The target is a lipid/polyisoprenoid-binding YceI-like domain-containing protein from Actinomycetes.

Target sequence: MSVEGTWNLSVSTPVGTMKAVLELRVQDTVLTGVARGAGEEVPLGDLALDGDRLTWKQSVTKPMRLNLAFDVTVDGDTLRGTSRAGRLPASKVTGERRTAPERRA

Starting antibody Fv, numbered sequentially along each chain: VH: QVQLQQSGPRLVRPSQTLSLTCAISGDSITSKSNYWSWIRQSPSRGLEWLGRTYVYGTQINDYAVSVKSRITVNPDTSRNQFTLQLNSVTPEDTALYYCARWDLINFAFDIWGQGTLVTVSS VL: QSALTQPASVSGSPGQSITISCTGTSSDVVDPDSVSWYQQHPDKAPKVLLYEVSKRPSGVSSRFSGSKSGNTASLTISGLQAEDQADYHCSSLDEDMDPVFGGGTKLTVL

Predicted complex (target, then binder):
């Protein structure tokens, strides 16, 4: 199963739904990635794939400093799971792989 | 108006269990945006967070490292209240105990109970 | 041994402004953006004054304001009044999102 590509994420938190873009690539047999959202781009930490389970960490600084841990299950072009800041309740995560751009008109 | 009303014994003997109750009015213990917490205050330690419970969906309990081995916070959804149980107390547990609501949106203790002075003495 | 350090006491005269500091040991231990402040009069429960550094709940006087610089948050009380004599506590969150309190500051109005 390939998880590579660009993913549109939605994170449902007590303060509202936050949007992010996740970019995943395999480089030299290693899965790497970055996340973009809220005017930041951050590398993904501890990125791992075990079967359909994809996990990573990311640190964000806006609107406040948070260390987030993501734990999602990938099913084709969708993913679902959780994001957690410390011991606070998990936020629901959903995502969809971006469709490939149409060939340039 | 949200209010927290505390009750429980004010004198506890060493090695026994300290038990306090916090009754919630004007809000639900199952609120998705609030934790329900216990904090104590003593001259030597100031304000000290002890633990919290969150009861929306599944129950989540978090405890301060300093008391983790002795503390339990129990929600009671049918009575809209929560309790503190602190086992094996010593005179060092003598303090003014507060329950407080912790607002997950603002990260602040915005509603406090009236306080209960608990003395641990033989 | 608190991760948040406050001065033990501050004093001021009526009508003046005073500032109380709350300093974390490092930003990876205590979040400087989640600082809240509590006022506590003798024999009373604490009452929230500010949250998220500078935001005031409804009913809190605009004489109370907050700011931060680096790992230090500050509470400023302008137009100091006799009833402002109280203990002031700061609080923030550690890496686990667990609350941590400063040692408290006694404000004396002279």
């Amino acid at each position: 199963m390939s998880v590579e590509g660009t993913w549109n994420l939605s994170v449902s938190t007590p303060v509202g739904t936050m949007k992010a873009v996740l970019e995943l690539r395999v480089q030299d047999t290693v899965l790497t990635g970055v996340a973009r959202g809220a005017g930041e781009e951050v590398p993904l930490g501890d990125l791992a794939l075990d079967g359909d389970r994809l996990t990573w960490k990311q640190s964000v600084t806006k609107p406040m400093r948070l260390n987030l841990a993501f734990d999602v299950t990938v099913d084709g072009d969708t993913l679902r799971g959780t994001s957690r800041a410390g011991r606070l309740p998990a936020s629901k995560v959903t995502g969809e792989r971006r469709t490939a751009p149409e060939r340039r008109a | 108006q949200v209010q927290l009303q505390q009750s429980g014994p004010r004198l506890v003997r060493p090695s026994q269990t300290l038990s306090l109750t916090c009754a919630i009015s004007g809000d639900s213990i199952t609120s998705k945006s609030n934790y329900w917490s216990w904090i104590r205050q003593s001259p030597s330690r100031g304000l000290e967070w002890l633990g919290r419970t969150y009861v929306y969906g599944t129950q989540i309990n978090d405890y301060a490292v300093s008391v983790k081995s002795r503390i339990t916070v129990n929600p009671d959804t049918s009575r809209n209240q929560f309790t503190l149980q602190l086992n094996s107390v010593t005179p060092e547990d003598t303090a003014l105990y507060y329950c407080a609501r912790w607002d997950l949106i603002n990260f602040a203790f915005d509603i406090w109970g009236q306080g209960t002075l608990v003395t641990v003495s033989s | 041994q608190s991760a948040l350090t406050q001065p033990a006491s501050v004093s001021g005269s009526p009508g003046q402004s005073i500032t109380i500091s709350c300093t974390g040991t490092s930003s990876d231990v205590v979040d400087p953006d989640s600082v809240s402040w509590y006022q506590q009069h003798p024999d009373k429960a604490p009452k929230v004054l500010l949250y998220e550094v500078s935001k005031r709940p409804s009913g809190v006087s605009s004489r109370f304001s907050g700011s931060k610089s680096g790992n230090t948050a500050s509470l400023t009380i302008s137009g100091l009044q006799a009833e402002d004599q109280a203990d002031y506590h700061c609080s923030s969150l550690d890496e686990d999102m667990d609350p941590v309190f400063g040692g408290g500051t006694k404000l004396t109005v002279l």

All structures and outcomes here are computed rather than measured, with a model's score of the interface standing in for binding.

## Heavy-chain L104H and light-chain S34D

The first mutant puts histidine at heavy-chain L104, which rests against target L88 and P89, and aspartate at light-chain S34, which grazes target M64. It is inferior by the score, so the starting design remains the running best. The model cannot place the mutant reliably, perhaps because both replacements bring more polar groups to a greasy surface.

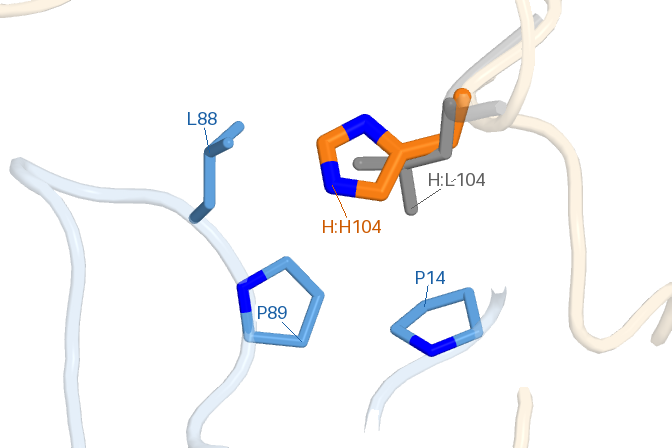
Heavy-chain L104H is overlaid on the earlier pose near target P14, L88 and P89, with the old side chain gray, the new one orange and the target blue. These views use one predicted model apiece and draw its polar contacts as dashes; the discussion ignores those that don't recur across predictions.

## Heavy-chain R52T and F107E

Heavy-chain R52 sits near another positive charge, target R87, while heavy-chain F107 contacts target M64 and L88. The calculation disfavors the pair of replacements and finds no dependable pose. Any relief from charge repulsion is probably outweighed by putting glutamate against hydrophobic side chains.

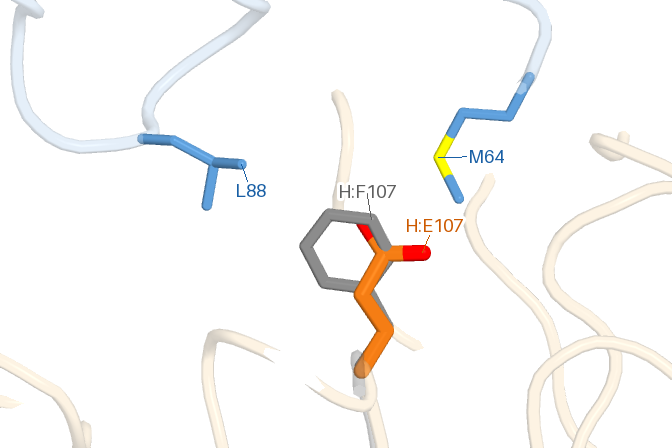
Heavy-chain F107E is overlaid on the earlier pose beside target M64 and L88.

## Heavy-chain Y35A

This replacement removes a CDR-H1 ring that lies against target P89. The mutant is inferior by the score, and its placement is uncertain. Aromatic rings pack well against proline, and alanine is likely too short to fill the space.

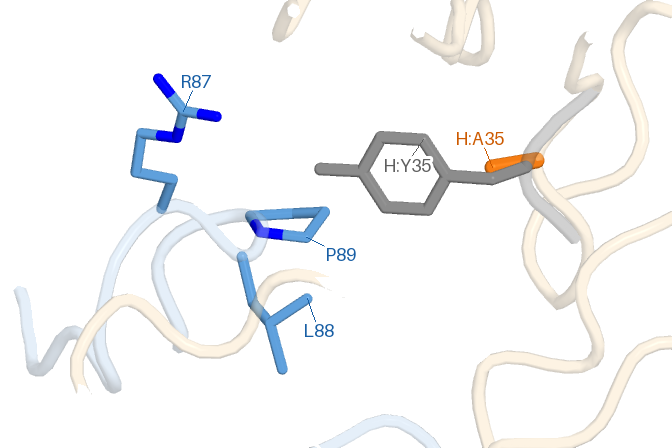
Heavy-chain Y35A is overlaid on the earlier pose near target R87, L88 and P89.

## Heavy-chain I105W and F107Y

Two CDR-H3 residues grow: I105, which touches target V15, and F107, which meets target M64 and L88. The calculation disfavors this mutant. With no trustworthy pose, crowding by tryptophan and burial of the tyrosine hydroxyl are only possible explanations.

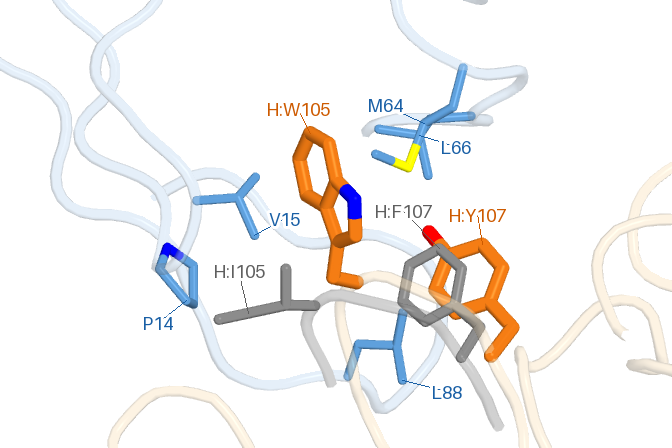
Heavy-chain I105W and F107Y appear with target P14, V15, M64, L66 and L88.

## Heavy-chain D103R

This replacement reverses the charge of a CDR-H3 residue that has no consistent contact with the target. The mutant is superior by the score and becomes the running best.

The arginine has no lasting target partner either, so direct contacts do not explain the gain. It may act through the loop's shape or the local balance of charge.

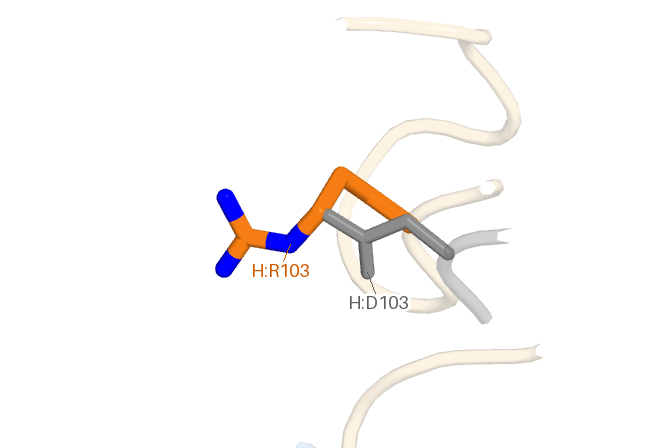
Heavy-chain D103R is shown with no target residue close enough to draw.

## Heavy-chain I105V

Heavy-chain I105, the partner of target V15, loses one methyl group. The score is essentially unchanged, and the replacement is not kept. Valine only brushes target V15 and M64, suggesting that snug packing here contributes little.

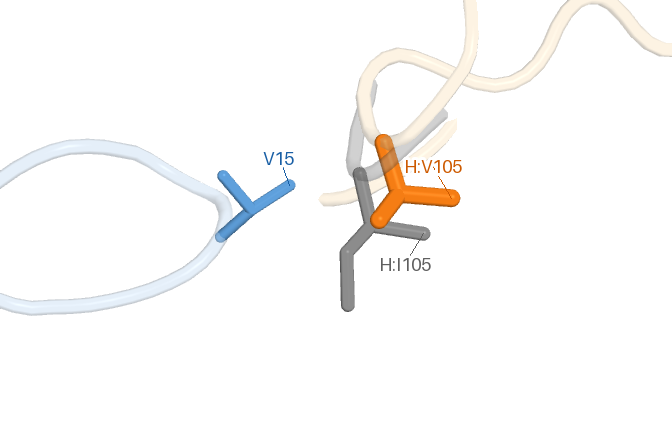
Heavy-chain I105V appears beside target V15.

## Heavy-chain Y35A and I105N

In the running best, heavy-chain Y35 touches target L88 as well as P89, and heavy-chain I105 still meets target V15. Replacing them with alanine and asparagine is disfavored by the calculation.

Asparagine keeps its contact, but alanine falls out of reach. Heavy-chain L104 also loses target L88, and heavy-chain F107 loses target L66. Given its earlier result alone, Y35A is the likelier cause.

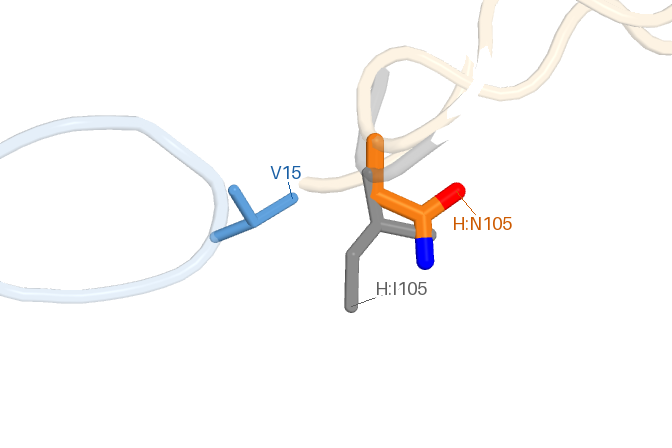
Heavy-chain I105N is drawn with target V15.

## Light-chain D31Y and D96Y

Tyrosine replaces two light-chain aspartates. D31 in CDR-L1 forms a salt bridge with target R65, and D96 in CDR-L3 lies against target R87, sharing a backbone hydrogen bond with it. The mutant is about level by the score, so the running best stands.

Light-chain Y31 spreads across target R65, L66 and N67, which may make up for the lost salt bridge. Light-chain Y96 preserves the packing and the hydrogen bond, which needs no particular side chain.

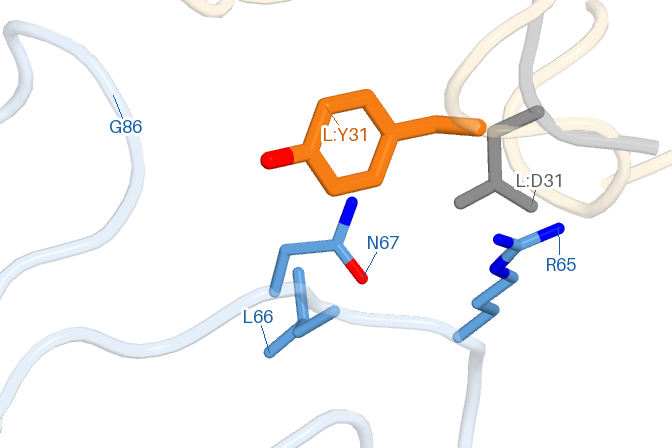
Light-chain D31Y appears with target R65, L66, N67 and G86.

## Heavy-chain L104R and light-chain D31P

Arginine replaces heavy-chain L104, now against target P14 and L88, and proline replaces light-chain D31, the charge partner of target R65. The calculation strongly disfavors the result.

The arginine touches target P14 and P89 but no longer L88, while the proline makes only glancing contact with target R65. Losing a hydrophobic contact and a salt bridge together could explain the drop, though their shares cannot be separated.

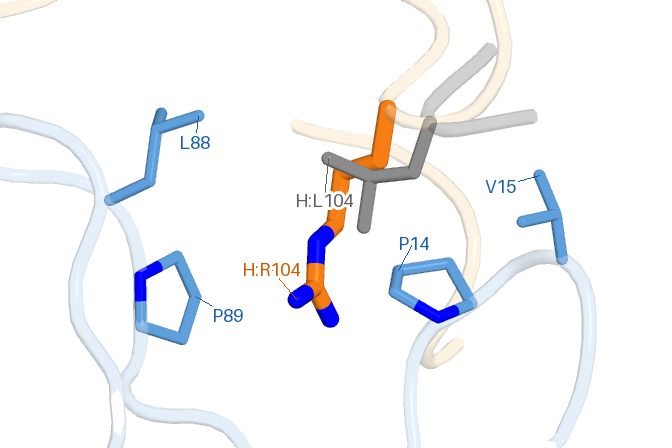
Heavy-chain L104R is shown among target P14, V15, L88 and P89.

## Heavy-chain I60L and I105N

Heavy-chain I60 in CDR-H2 leans on target P89, and heavy-chain I105 on target V15. The calculation is roughly indifferent to these replacements, and neither is carried forward. Both contacts survive. Position 105 seems to tolerate a modest polar side chain, which strengthens the case against Y35A in the earlier pairing.

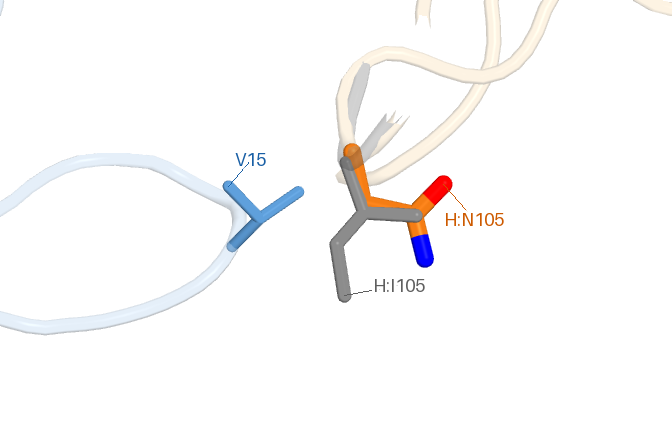
Heavy-chain I105N sits next to target V15.

## Heavy-chain I60Y and light-chain D31W

Aromatic residues replace heavy-chain I60, beside target P89, and light-chain D31, paired with target R65. This mutant is favored by the calculation, and both replacements join the running best.

The tyrosine stays against target P89 and adds a hydrogen bond to the backbone of target A90. The tryptophan gives up the salt bridge but covers target R65 and L66. The added bond, the broader packing or both may account for the gain.

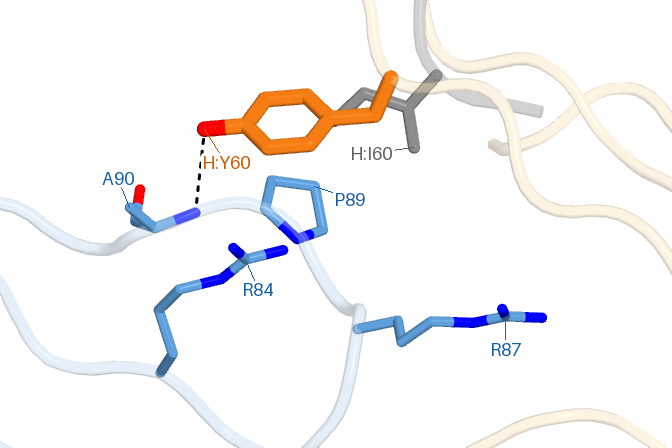
Heavy-chain I60Y appears with target R84, R87, P89 and A90.

## Heavy-chain Y35A and light-chain W31D

Alanine replaces the heavy-chain Y35 ring over target L88 and P89, while light-chain W31, against target R65 and L66, reverts to aspartate. The mutant is far inferior by the score.

Alanine loses touch with the target, and aspartate meets only target R65, without restoring the salt bridge. Heavy-chain Y56 picks up target P14 and P89, but other heavy-chain links disappear: the Y60 hydrogen bond to target A90, the D62 salt bridge to target R87, and L104's contact with target L88. The Y35 ring may help seat this whole target loop, although the reversion could also contribute.

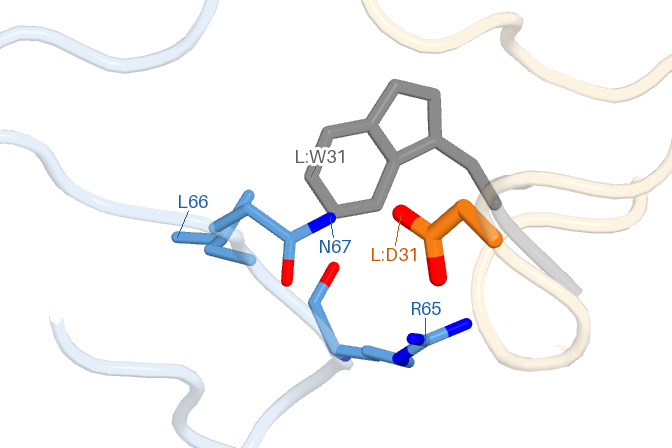
Light-chain W31D is drawn with target R65, L66 and N67.

## Heavy-chain Y54N and L104D

Heavy-chain Y54 in CDR-H2 flanks target P89, and heavy-chain L104 meets target P14 and L88. Their replacement with asparagine and aspartate is heavily disfavored by the calculation. No reliable pose emerges, plausibly because short polar side chains cover this nonpolar patch poorly and a charge is costly to bury.

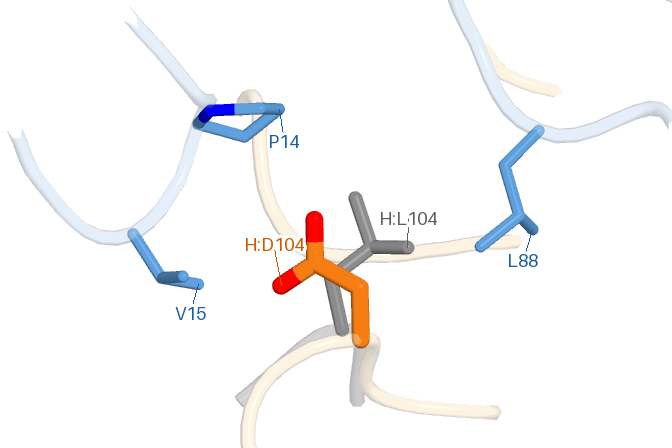
Heavy-chain L104D is overlaid on the earlier pose near target P14, V15 and L88.

## Light-chain D33R and E52Y

Light-chain D33 lightly touches target M64 and R65, and light-chain E52 in CDR-L2 rests on target M64. Replacing both acids is inferior by the score.

Arginine only skims target M64, and tyrosine makes no persistent contact. Heavy-chain Y35 also trades its packing against target L88 for a hydrogen bond to the backbone of target R87. Looser packing may be responsible, as may a more positive surface near target R65.

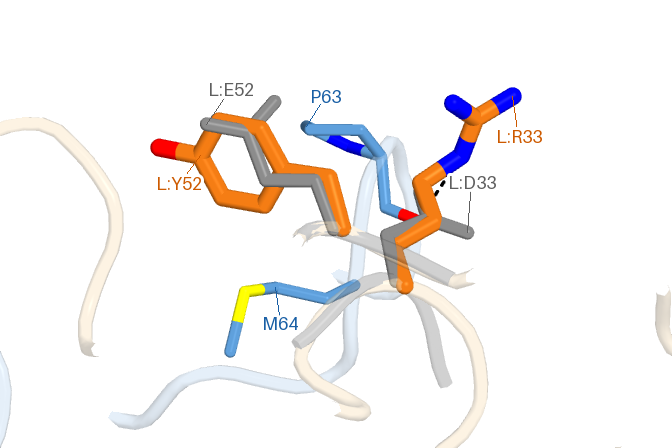
Light-chain D33R and E52Y appear near target P63 and M64, with the old binder overlaid on the new pose.

## Heavy-chain Y35F and Y54L

Both heavy-chain tyrosines touch target P89, and Y35 also reaches target L88. With phenylalanine and leucine in their places, the mutant is markedly inferior by the score.

The new residues keep the same partners, but heavy-chain Y60 loses its bond to target A90, heavy-chain F107 leaves target L88, and heavy-chain R52 is no longer near target R87. Hydrophobic contact alone appears insufficient. The tyrosines' shape or hydroxyls may position the target loop for their neighbors.

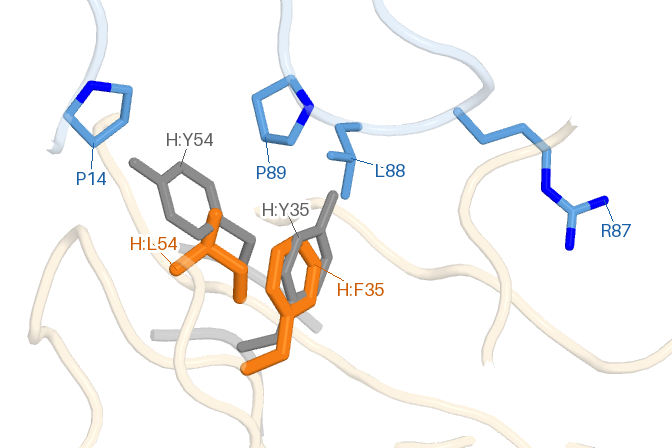
Heavy-chain Y35F and Y54L are shown with target P14, R87, L88 and P89.

## Light-chain W31N and S34A

Two CDR-L1 residues shrink: W31, which covers target R65 and L66, and S34, which now has no regular target contact. The calculation favors the mutant, making it the running best.

Asparagine forms a hydrogen bond to the backbone of target R65. Alanine just reaches target M64, and light-chain D33 now settles against that methionine too. The smaller residues may let the loop fit more closely, but neither can be credited alone.

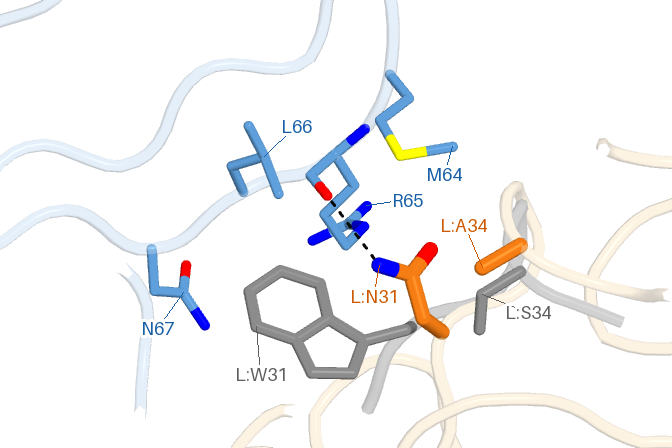
Light-chain W31N and S34A appear with target M64, R65, L66 and N67.

## The resulting design

The overall best carries heavy-chain I60Y and D103R with light-chain D31N and S34A. By the score, it is far superior to the start, and its interface is predicted with confidence.

Final sequence: VH: QVQLQQSGPRLVRPSQTLSLTCAISGDSITSKSNYWSWIRQSPSRGLEWLGRTYVYGTQYNDYAVSVKSRITVNPDTSRNQFTLQLNSVTPEDTALYYCARWRLINFAFDIWGQGTLVTVSS VL: QSALTQPASVSGSPGQSITISCTGTSSDVVNPDAVSWYQQHPDKAPKVLLYEVSKRPSGVSSRFSGSKSGNTASLTISGLQAEDQADYHCSSLDEDMDPVFGGGTKLTVL

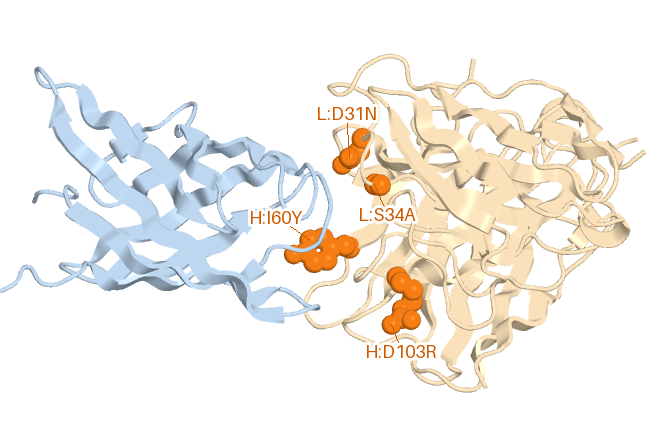
The final complex shows the target in pale blue and the binder in pale orange, with side chains that differ from the start as orange spheres.

## What this target wants

The predictions favor aromatic and hydrophobic side chains around target L88 and P89. Heavy-chain Y35, Y54, W102, L104 and F107 supply them, along with light-chain M97. The evidence is clearest for Y35, since the others change only in pairs or not at all. A tyrosine at heavy-chain 60 extends this surface with a hydrogen bond to the backbone of target A90.

Polar partners border that core in the model. Target R87 forms salt bridges with heavy-chain D62 and light-chain D98, and hydrogen bonds with the backbones of heavy-chain Y63 and light-chain D96. Around target M64 and R65, the preferred combination is light-chain N31 and A34 with the acids D33 and E52 retained. Arginine is favored over aspartate at heavy-chain 103 despite lacking a steady contact, and heavy-chain 105 accepts isoleucine, valine or asparagine.

The predictions argue against trimming heavy-chain Y35 to alanine or exchanging Y35 and Y54 together for plain hydrophobic residues. On the weaker evidence of paired replacements, they also discourage polar or charged groups at heavy-chain 104 and 107, and removal of the light-chain acids beside target M64.